The starting design is a nanobody modelled against Glutaredoxin 2 (Modular protein) from Actinomycetes, which it meets with all three CDRs and part of its framework.

Target sequence: MTVVTLLTQTSCSFCEQAKETLAQLSQEQEFETEEISLETEEGRALGERHGVLFAPGILVDGDFFSFGRLSERKLRRELQRRDDAPHDHRGTSWGWRRSSS

Starting nanobody: EVQLVESGGGLVQPGGSLRLSCAASGFTVSSYDMSWVRQAPGKGLEWIGRIDPKGNTEYNPSLESLVTISRDNSKNTLYLQMNSLRAEDTATYYCARNGDHDNDDEEGGGIAVWGQGTTVTVSS

This is the structural model for those sequences.
Amino acid sequence: MTVVTLLTQTSCSFCEQAKETLAQLSQEQEFETEEISLETEEGRALGERHGVLFAPGILVDGDFFSFGRLSERKLRRELQRRDDAPHDHRGTSWGWRRSSS
Amino acid sequence: EVQLVESGGGLVQPGGSLRLSCAASGFTVSSYDMSWVRQAPGKGLEWIGRIDPKGNTEYNPSLESLVTISRDNSKNTLYLQMNSLRAEDTATYYCARNGDHDNDDEEGGGIAVWGQGTTVTVSS
Repeated sequence: MTVVTLLTQTSCSFCEQAKETLAQLSQEQEFETEEISLETEEGRALGERHGVLFAPGILVDGDFFSFGRLSERKLRRELQRRDDAPHDHRGTSWGWRRSSS
Repeated sequence: EVQLVESGGGLVQPGGSLRLSCAASGFTVSSYDMSWVRQAPGKGLEWIGRIDPKGNTEYNPSLESLVTISRDNSKNTLYLQMNSLRAEDTATYYCARNGDHDNDDEEGGGIAVWGQGTTVTVSS
């Protein structure tokens, strides 16, 4: 399950726009969202690590995606790319668990 | 072709005020989110604020009471008014065009075009 992390702050119009975008995309594709405030120690550290100059910061599965005004089109494309990736293990009961160690 | 040229920097006394200008060429400033950013010597970048195409502004909360961003569309020019300047406001100030968040060639959003910078020194 893909996780989209939104790094936010108070009084942030781009953050409100990003939340609306995530709500719209959640109607099209399955993903989890989490919100972490840049005003907390955890959020500040994440923002610094990923070079978020101003809110909102957007991470996808912990990878930096963007900061500032969020593009619905680009995020939709990224979420679709991850959903199309063959990481589903439904047919992998065959796997490595038995052979290598 | 796309250029941002800041001016108005210089030496100012503590408590003073200063207005920086940013002349844009190759694009229309009122069509983009535009930002001011500064960098104190030996420090990282600090976002000051932005102005959107509609003229709405948002500021870094720590600077909001000290700065005002405005725009003169007839001159294609962005301004930063700074008041009650202190030594910690000594920095190089950059005008910046925020990325077109829907442009396929601009991954990650943020800042797409930087100006040359203008230096402000606050010293008695």

All structures and binding effects are model predictions, and experiments might show otherwise. Numbering is sequential along each chain, not by an antibody scheme, and residues are the binder's unless assigned to the target.

Framework Val37 and Trp47 and CDR3 Ile111 rest against target Leu53, with Trp47 also covering target Phe54. In CDR1, Asp33 forms a salt bridge with target Arg69. In CDR2, Arg50 lies against target Phe14 and Glu58 hydrogen-bonds to target Ser13. CDR3 also runs along the target from Phe67 to Arg77. Each variant is compared with its parent, the best design so far.

Placing Glu58→Lys, Asp102→Leu and Gly109→Ala in the starting design shifts predicted binding very unfavorably. In the parent, Glu58 and Asp102 hydrogen-bond to target Ser13 and Ser71, respectively, while Gly109 grazes target Phe67. The variant cannot be placed reliably, so the loss of two carboxylates is only a plausible cause.

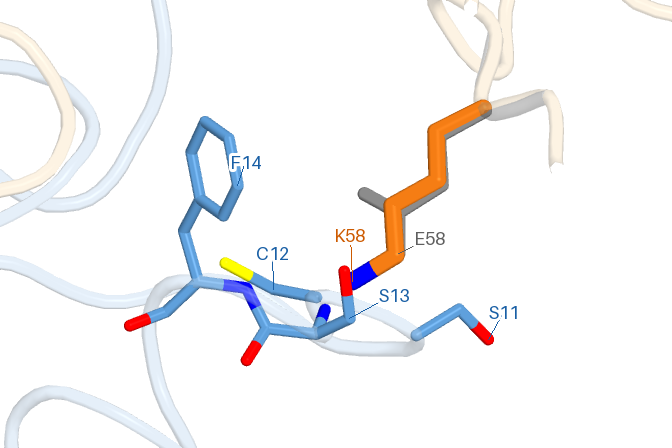
Glu58→Lys is overlaid on the parent's pose, with the old side chain gray, the new one orange, and target Ser11, Cys12, Ser13 and Phe14 blue. Dashes in these pictures mark polar contacts in a single prediction; the text goes by what most predictions agree on, which may be fewer bonds.

Glu58→Gln, Asn103→Glu and Gly110→Leu together seem to diminish modelled affinity greatly. The parent's Asn103 and Gly110 bond through their backbones to target Lys74 and Phe67, and glutamine removes the charge facing target Ser13. No dependable pose emerges to show which change matters.

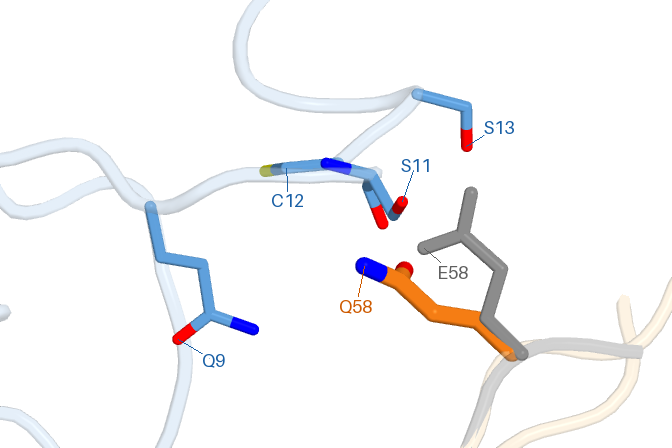
Glu58→Gln is overlaid on the parent's pose beside target Gln9, Ser11, Cys12 and Ser13.

Under His101→Tyr and Glu106→Asp, the interface is predicted to become neither appreciably stronger nor weaker. Tyr101 retains histidine's contacts with target Arg69 and Ser71 but not those with target Leu70 and Lys74. Asp106 keeps the backbone hydrogen bond to target Lys74, which presumably depends little on side-chain length.

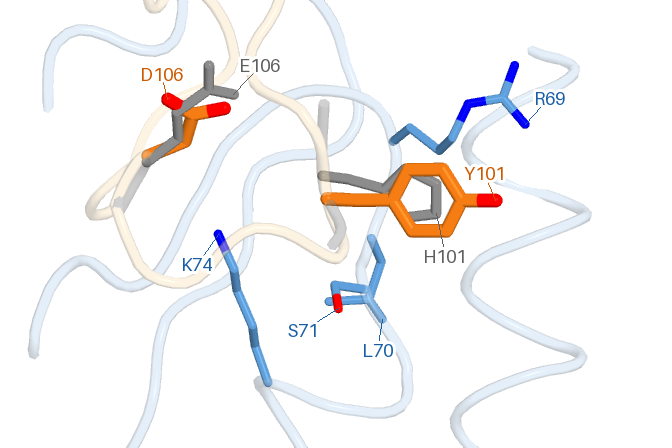
His101→Tyr and Glu106→Asp are shown with target Arg69, Leu70, Ser71 and Lys74.

The variant carrying His101→Pro and Asn103→Ser probably binds more strongly, according to the model. Packing at 101 narrows to target Arg69, and both positions keep their backbone bonds to target Lys74. These contacts do not explain the gain, although proline may stiffen CDR3 in a suitable shape. This variant becomes the parent.

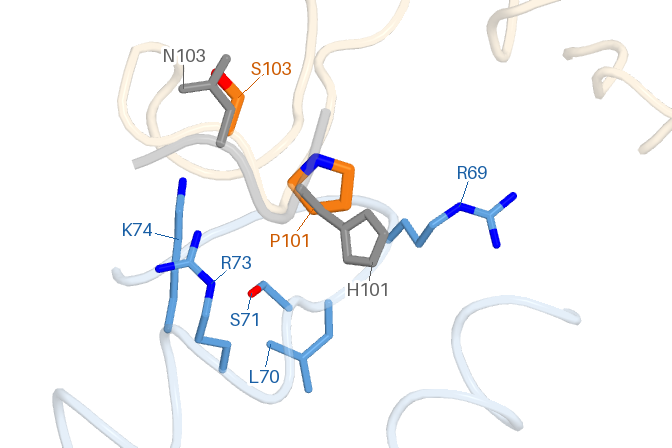
His101→Pro and Asn103→Ser are shown with target Arg69, Leu70, Ser71, Arg73 and Lys74.

With Glu58→Gly, computed binding deteriorates sharply relative to the new parent. Glu58 sits against target Cys12 and Ser13 and hydrogen-bonds to both the backbone and side chain of that serine. Glycine makes no lasting contact, and the bridge from Asp33 to target Arg69 also disappears. This single mutation suggests that the glutamate anchors CDR2.

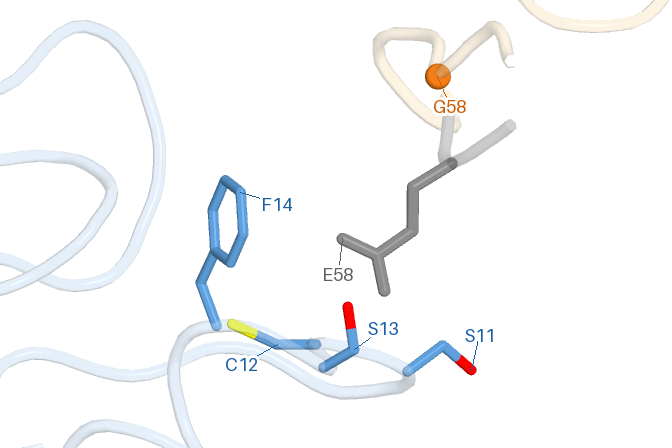
Glu58→Gly is shown with target Ser11, Cys12, Ser13 and Phe14.

Glu58→Arg, Tyr59→Trp and Gly110→Arg are expected to lower affinity substantially. Tyr59 and Gly110 only skim the target in this parent, whereas arginine at 58 replaces a hydrogen-bond acceptor facing target Ser13 with a positively charged donor. That mismatch may contribute, but the variant's pose is uncertain.

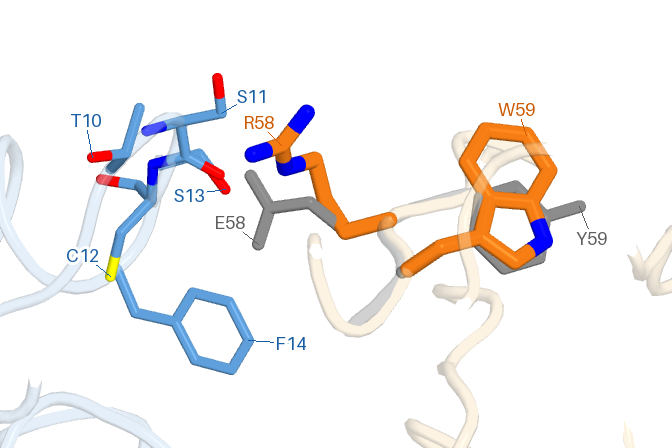
Glu58→Arg and Tyr59→Trp are overlaid on the parent's pose near target Thr10 through Phe14.

Introducing Glu58→Gly, Glu106→Asp and Gly108→Ser gives a large unfavorable shift in predicted binding. The parent's Glu106 and Gly108 make backbone bonds to target Lys74 and Phe67, whose fate is unclear without a reliable pose. Glu58→Gly, already damaging alone, could account for the result.

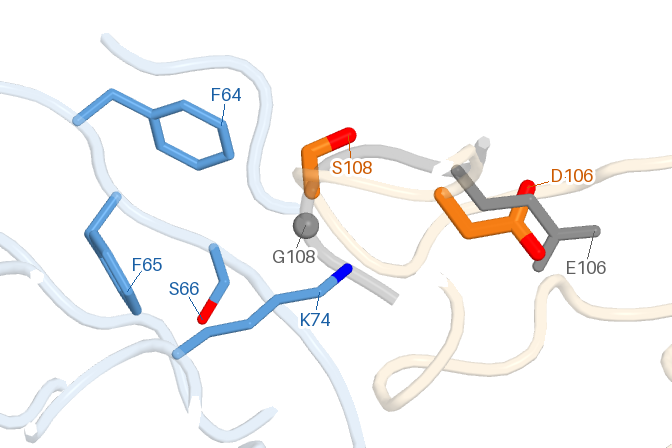
Gly108→Ser and Glu106→Asp are shown with target Phe64, Phe65, Ser66 and Lys74.

Arg50→Phe with Glu58→Ala seems to diminish computed affinity. Phe50 lies against target Phe14 as arginine does, but Ala58 merely brushes target Ser13. New packing between Leu45 and target Leu53 apparently does not make up for the missing hydrogen bonds.

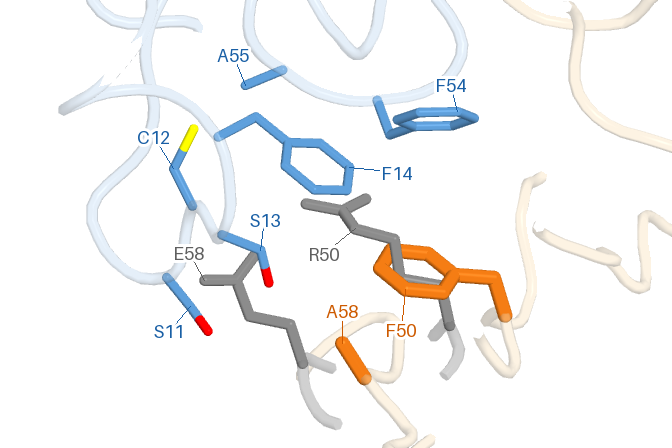
Glu58→Ala and Arg50→Phe are shown with target Ser11 through Phe14, Phe54 and Ala55.

Under Ser35→Arg, Pro101→Gly and Gly108→Gln, the modelled interface becomes much weaker. In the parent, Ser35 grazes target Phe54, Pro101 rests on target Arg69 and Gly108 bonds to the backbone of target Phe67. Arginine may crowd the aromatic patch and glycine may loosen CDR3, but no trustworthy pose supports either explanation.

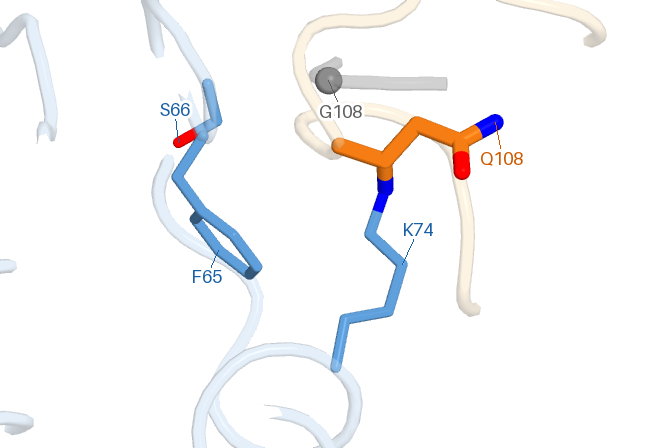
Gly108→Gln is shown with target Phe65, Ser66 and Lys74.

The variant with Arg50→Lys, Tyr59→Trp and Asp104→Ile is predicted to bind far less strongly. Lys50 still meets target Phe14 and Trp59 remains marginal at target Gln9, but Ile104 gives up the salt bridge to target Arg73. The bond from Gly108 to target Phe67 is also lost. A hydrophobic residue likely suits the target's basic helix poorly, though its effect is not isolated.

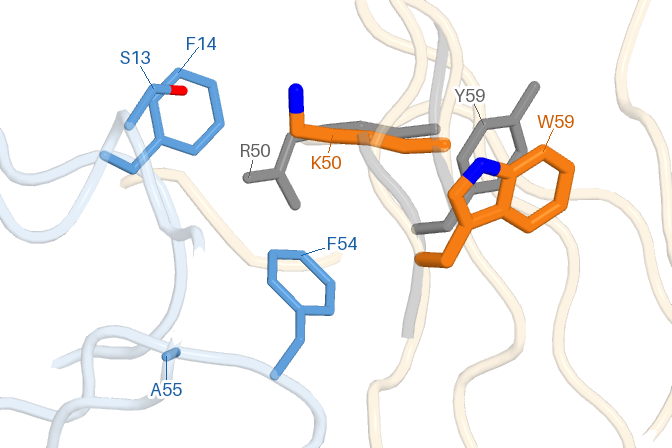
Arg50→Lys and Tyr59→Trp are shown with target Ser13, Phe14, Phe54 and Ala55.

With Asp33→Trp, Pro101→Glu and Asp102→Thr, computed binding deteriorates greatly. Trp33 packs against target Phe14, and Glu101 takes over the salt bridge to target Arg69. Thr102 loses the hydrogen bonds to target Ser71 and Arg73, and other CDR3 contacts with target Leu53, Phe67 and Lys74 lapse, suggesting a displaced loop.

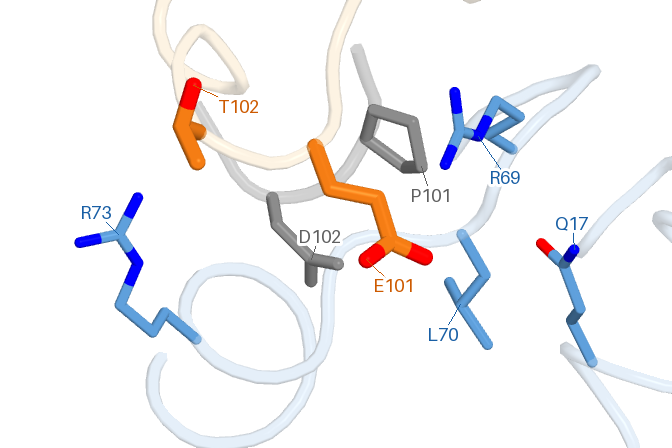
Pro101→Glu and Asp102→Thr are shown near target Gln17, Arg69, Leu70 and Arg73, with the parent overlaid on the variant's pose.

Pro101→Met, Gly108→Tyr and Ile111→Trp are expected to lower affinity sharply. All three enlarge residues that contact the target in the parent, at its Arg69, its Phe67 and its Leu53 and Phe54, respectively. Crowding is possible, but the variant's placement is too uncertain to tell.

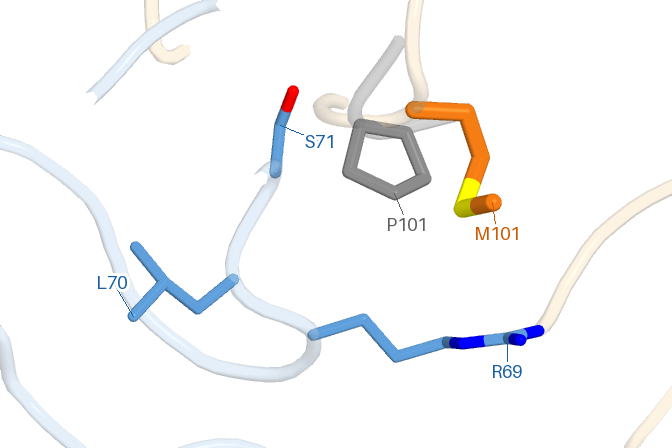
Pro101→Met is shown with target Arg69, Leu70 and Ser71.

Placed in the parent, Asp33→Pro and Tyr59→Arg shift predicted binding unfavorably. Pro33 cannot form the salt bridge to target Arg69, and Arg59 loses tyrosine's slight contact with target Gln9. The missing charge pair may outweigh a new backbone bond between Gly110 and target Phe67.

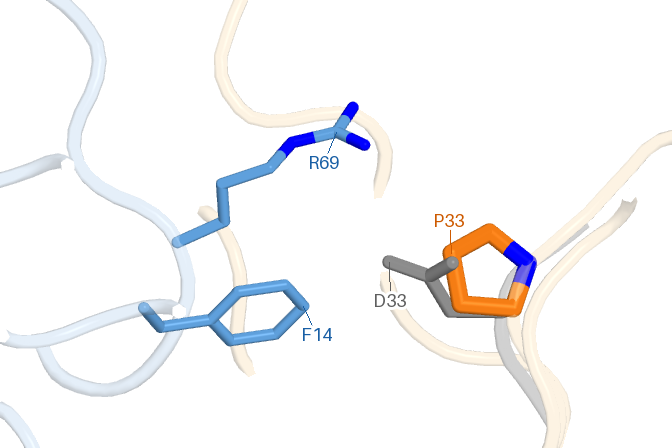
Asp33→Pro is shown with target Phe14 and Arg69.

Glu58→Gln with Gly110→Trp seems to diminish modelled affinity greatly. Gln58 hydrogen-bonds to target Gln9 instead of target Ser13. Trp110 gains packing against target Phe67, but Glu106 and Gly108 lose their backbone bonds to the target, so either mutation could be responsible.

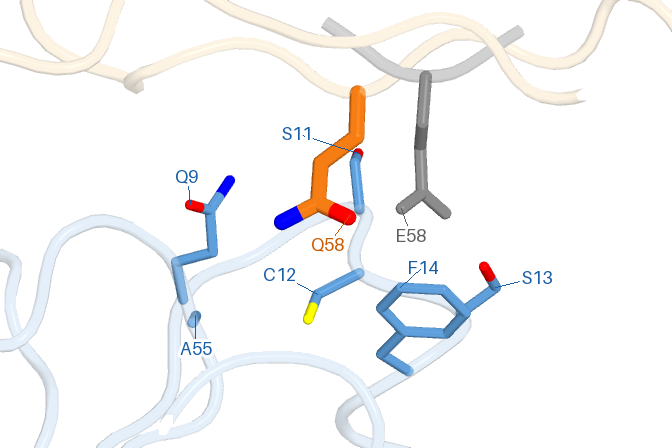
Glu58→Gln is shown with target Gln9, Ser11 through Phe14, and Ala55.

Under Asp102→Leu and Gly110→Trp, the interface is predicted to become much weaker. Leucine cannot reproduce the side-chain hydrogen bond to target Ser71, and tryptophan may be too bulky beside target Phe67. Both remain inferences, since the variant has no well-defined pose.

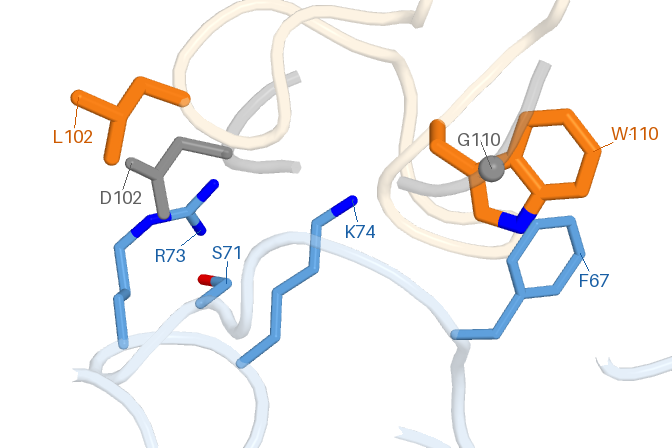
Gly110→Trp and Asp102→Leu are overlaid on the parent's pose near target Phe67, Ser71, Arg73 and Lys74.

The Asp102→Glu variant probably binds about as strongly as the parent, according to the model. Glutamate preserves the hydrogen bonds to target Ser71 and Arg73 and adds a salt bridge to the latter, with no evident benefit. Either acid appears to serve, and Asp102 is retained.

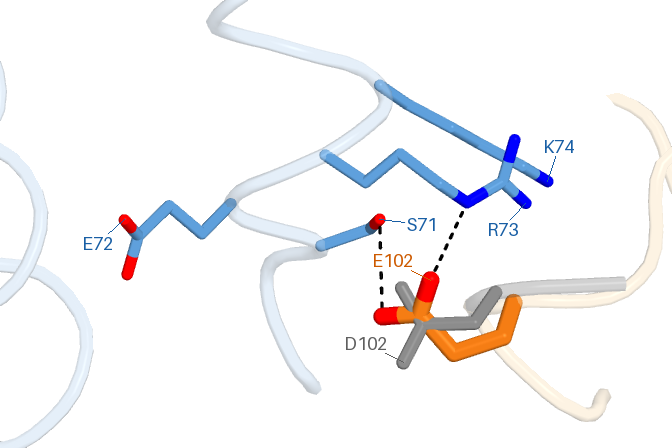
Asp102→Glu is shown with target Ser71, Glu72, Arg73 and Lys74.

With Asp33→Glu and Ser103→Asp, computed binding persists essentially unchanged. Glu33 trades the bridge to target Arg69 for contact with target Phe14, while Asp100 and Asp102 pair with that arginine, perhaps compensating. Asp103 keeps the backbone bond to target Lys74.

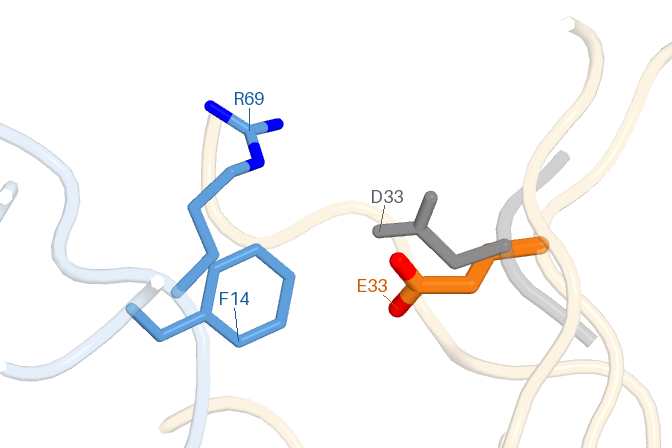
Asp33→Glu is shown with target Phe14 and Arg69.

Asp104→Glu, Gly108→Val and Gly110→Leu are expected to raise affinity. The longer Glu104 bridges to target Arg77 as well as Arg73, and Leu110 packs against target Phe67, which glycine only skims. Val108 loses the backbone bond to that phenylalanine and grazes target Phe64, while Asn98 gains contact with target Phe54. The added charge pairing and packing may both help. All three mutations are carried forward.

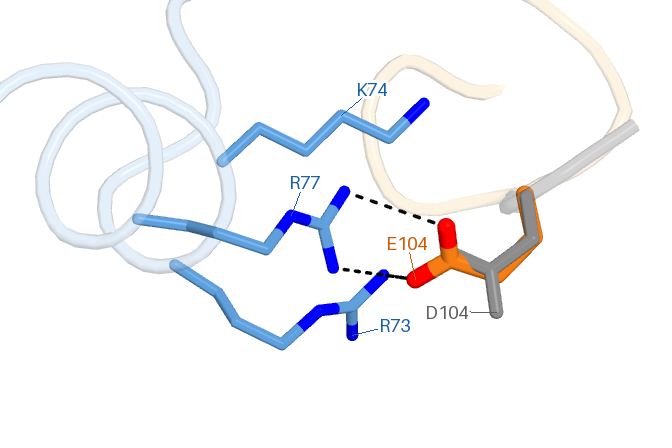
Asp104→Glu is shown with target Arg73, Lys74 and Arg77.

Asn98→Glu, placed in this parent, shifts predicted binding favorably. Both residues lie against target Phe54, so the direct contact does not explain the gain. Ile111 regains target Phe54, and Asp33 replaces Asp100 and Asp102 as the partner of target Arg69, suggesting that the loops resettle. The mutation is kept.

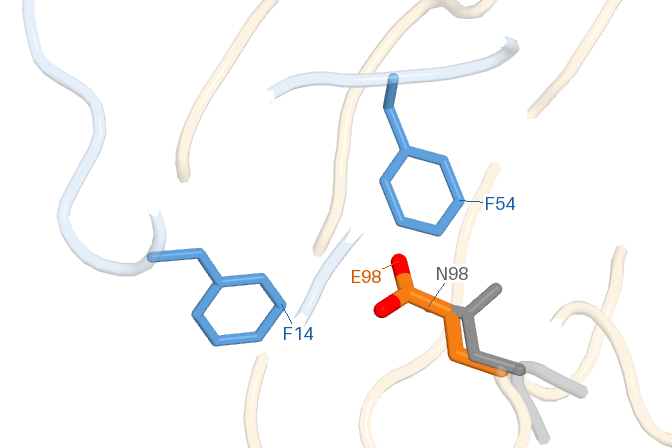
Asn98→Glu is shown with target Phe14 and Phe54.

The best design overall combines Asn98→Glu, His101→Pro, Asn103→Ser, Asp104→Glu, Gly108→Val and Gly110→Leu, all in CDR3. It is predicted to bind far better than the starting design, with a confidently modelled interface.

Final nanobody: EVQLVESGGGLVQPGGSLRLSCAASGFTVSSYDMSWVRQAPGKGLEWIGRIDPKGNTEYNPSLESLVTISRDNSKNTLYLQMNSLRAEDTATYYCAREGDPDSEDEEVGLIAVWGQGTTVTVSS

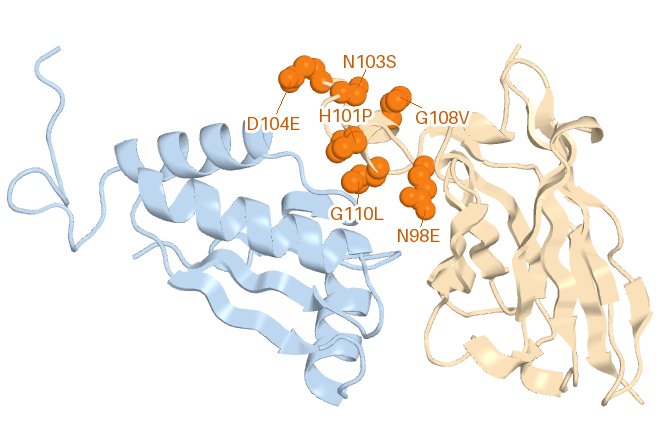
The final complex is shown with the target pale blue, the binder pale orange, and side chains that differ from the start as orange spheres.

The predictions favor a binder that pairs acidic side chains with the target's polar and basic sites and covers its hydrophobic patches. Glutamate is preferred at 58, facing target Ser13, and every variant that replaces it fares worse. Acids are also favored at 33 near target Arg69, at 102 beside target Ser71, and at 104, where glutamate reaches both target Arg73 and Arg77. Proline at 101 accompanies a gain, while position 103 bonds through its backbone and accepts several small polar residues.

Val37, Trp47, Ile111 and Trp114 cover the patch formed by target Leu53 and Phe54, beside which glutamate is favored over asparagine at 98. Arg50 rests on target Phe14, and Leu110 spans target Phe64, Ser66 and Phe67. The predictions argue against removing the interface acids and, less certainly because these mutations occur only in combination, against tryptophan or arginine at 110 and large aromatics at 108 and 111.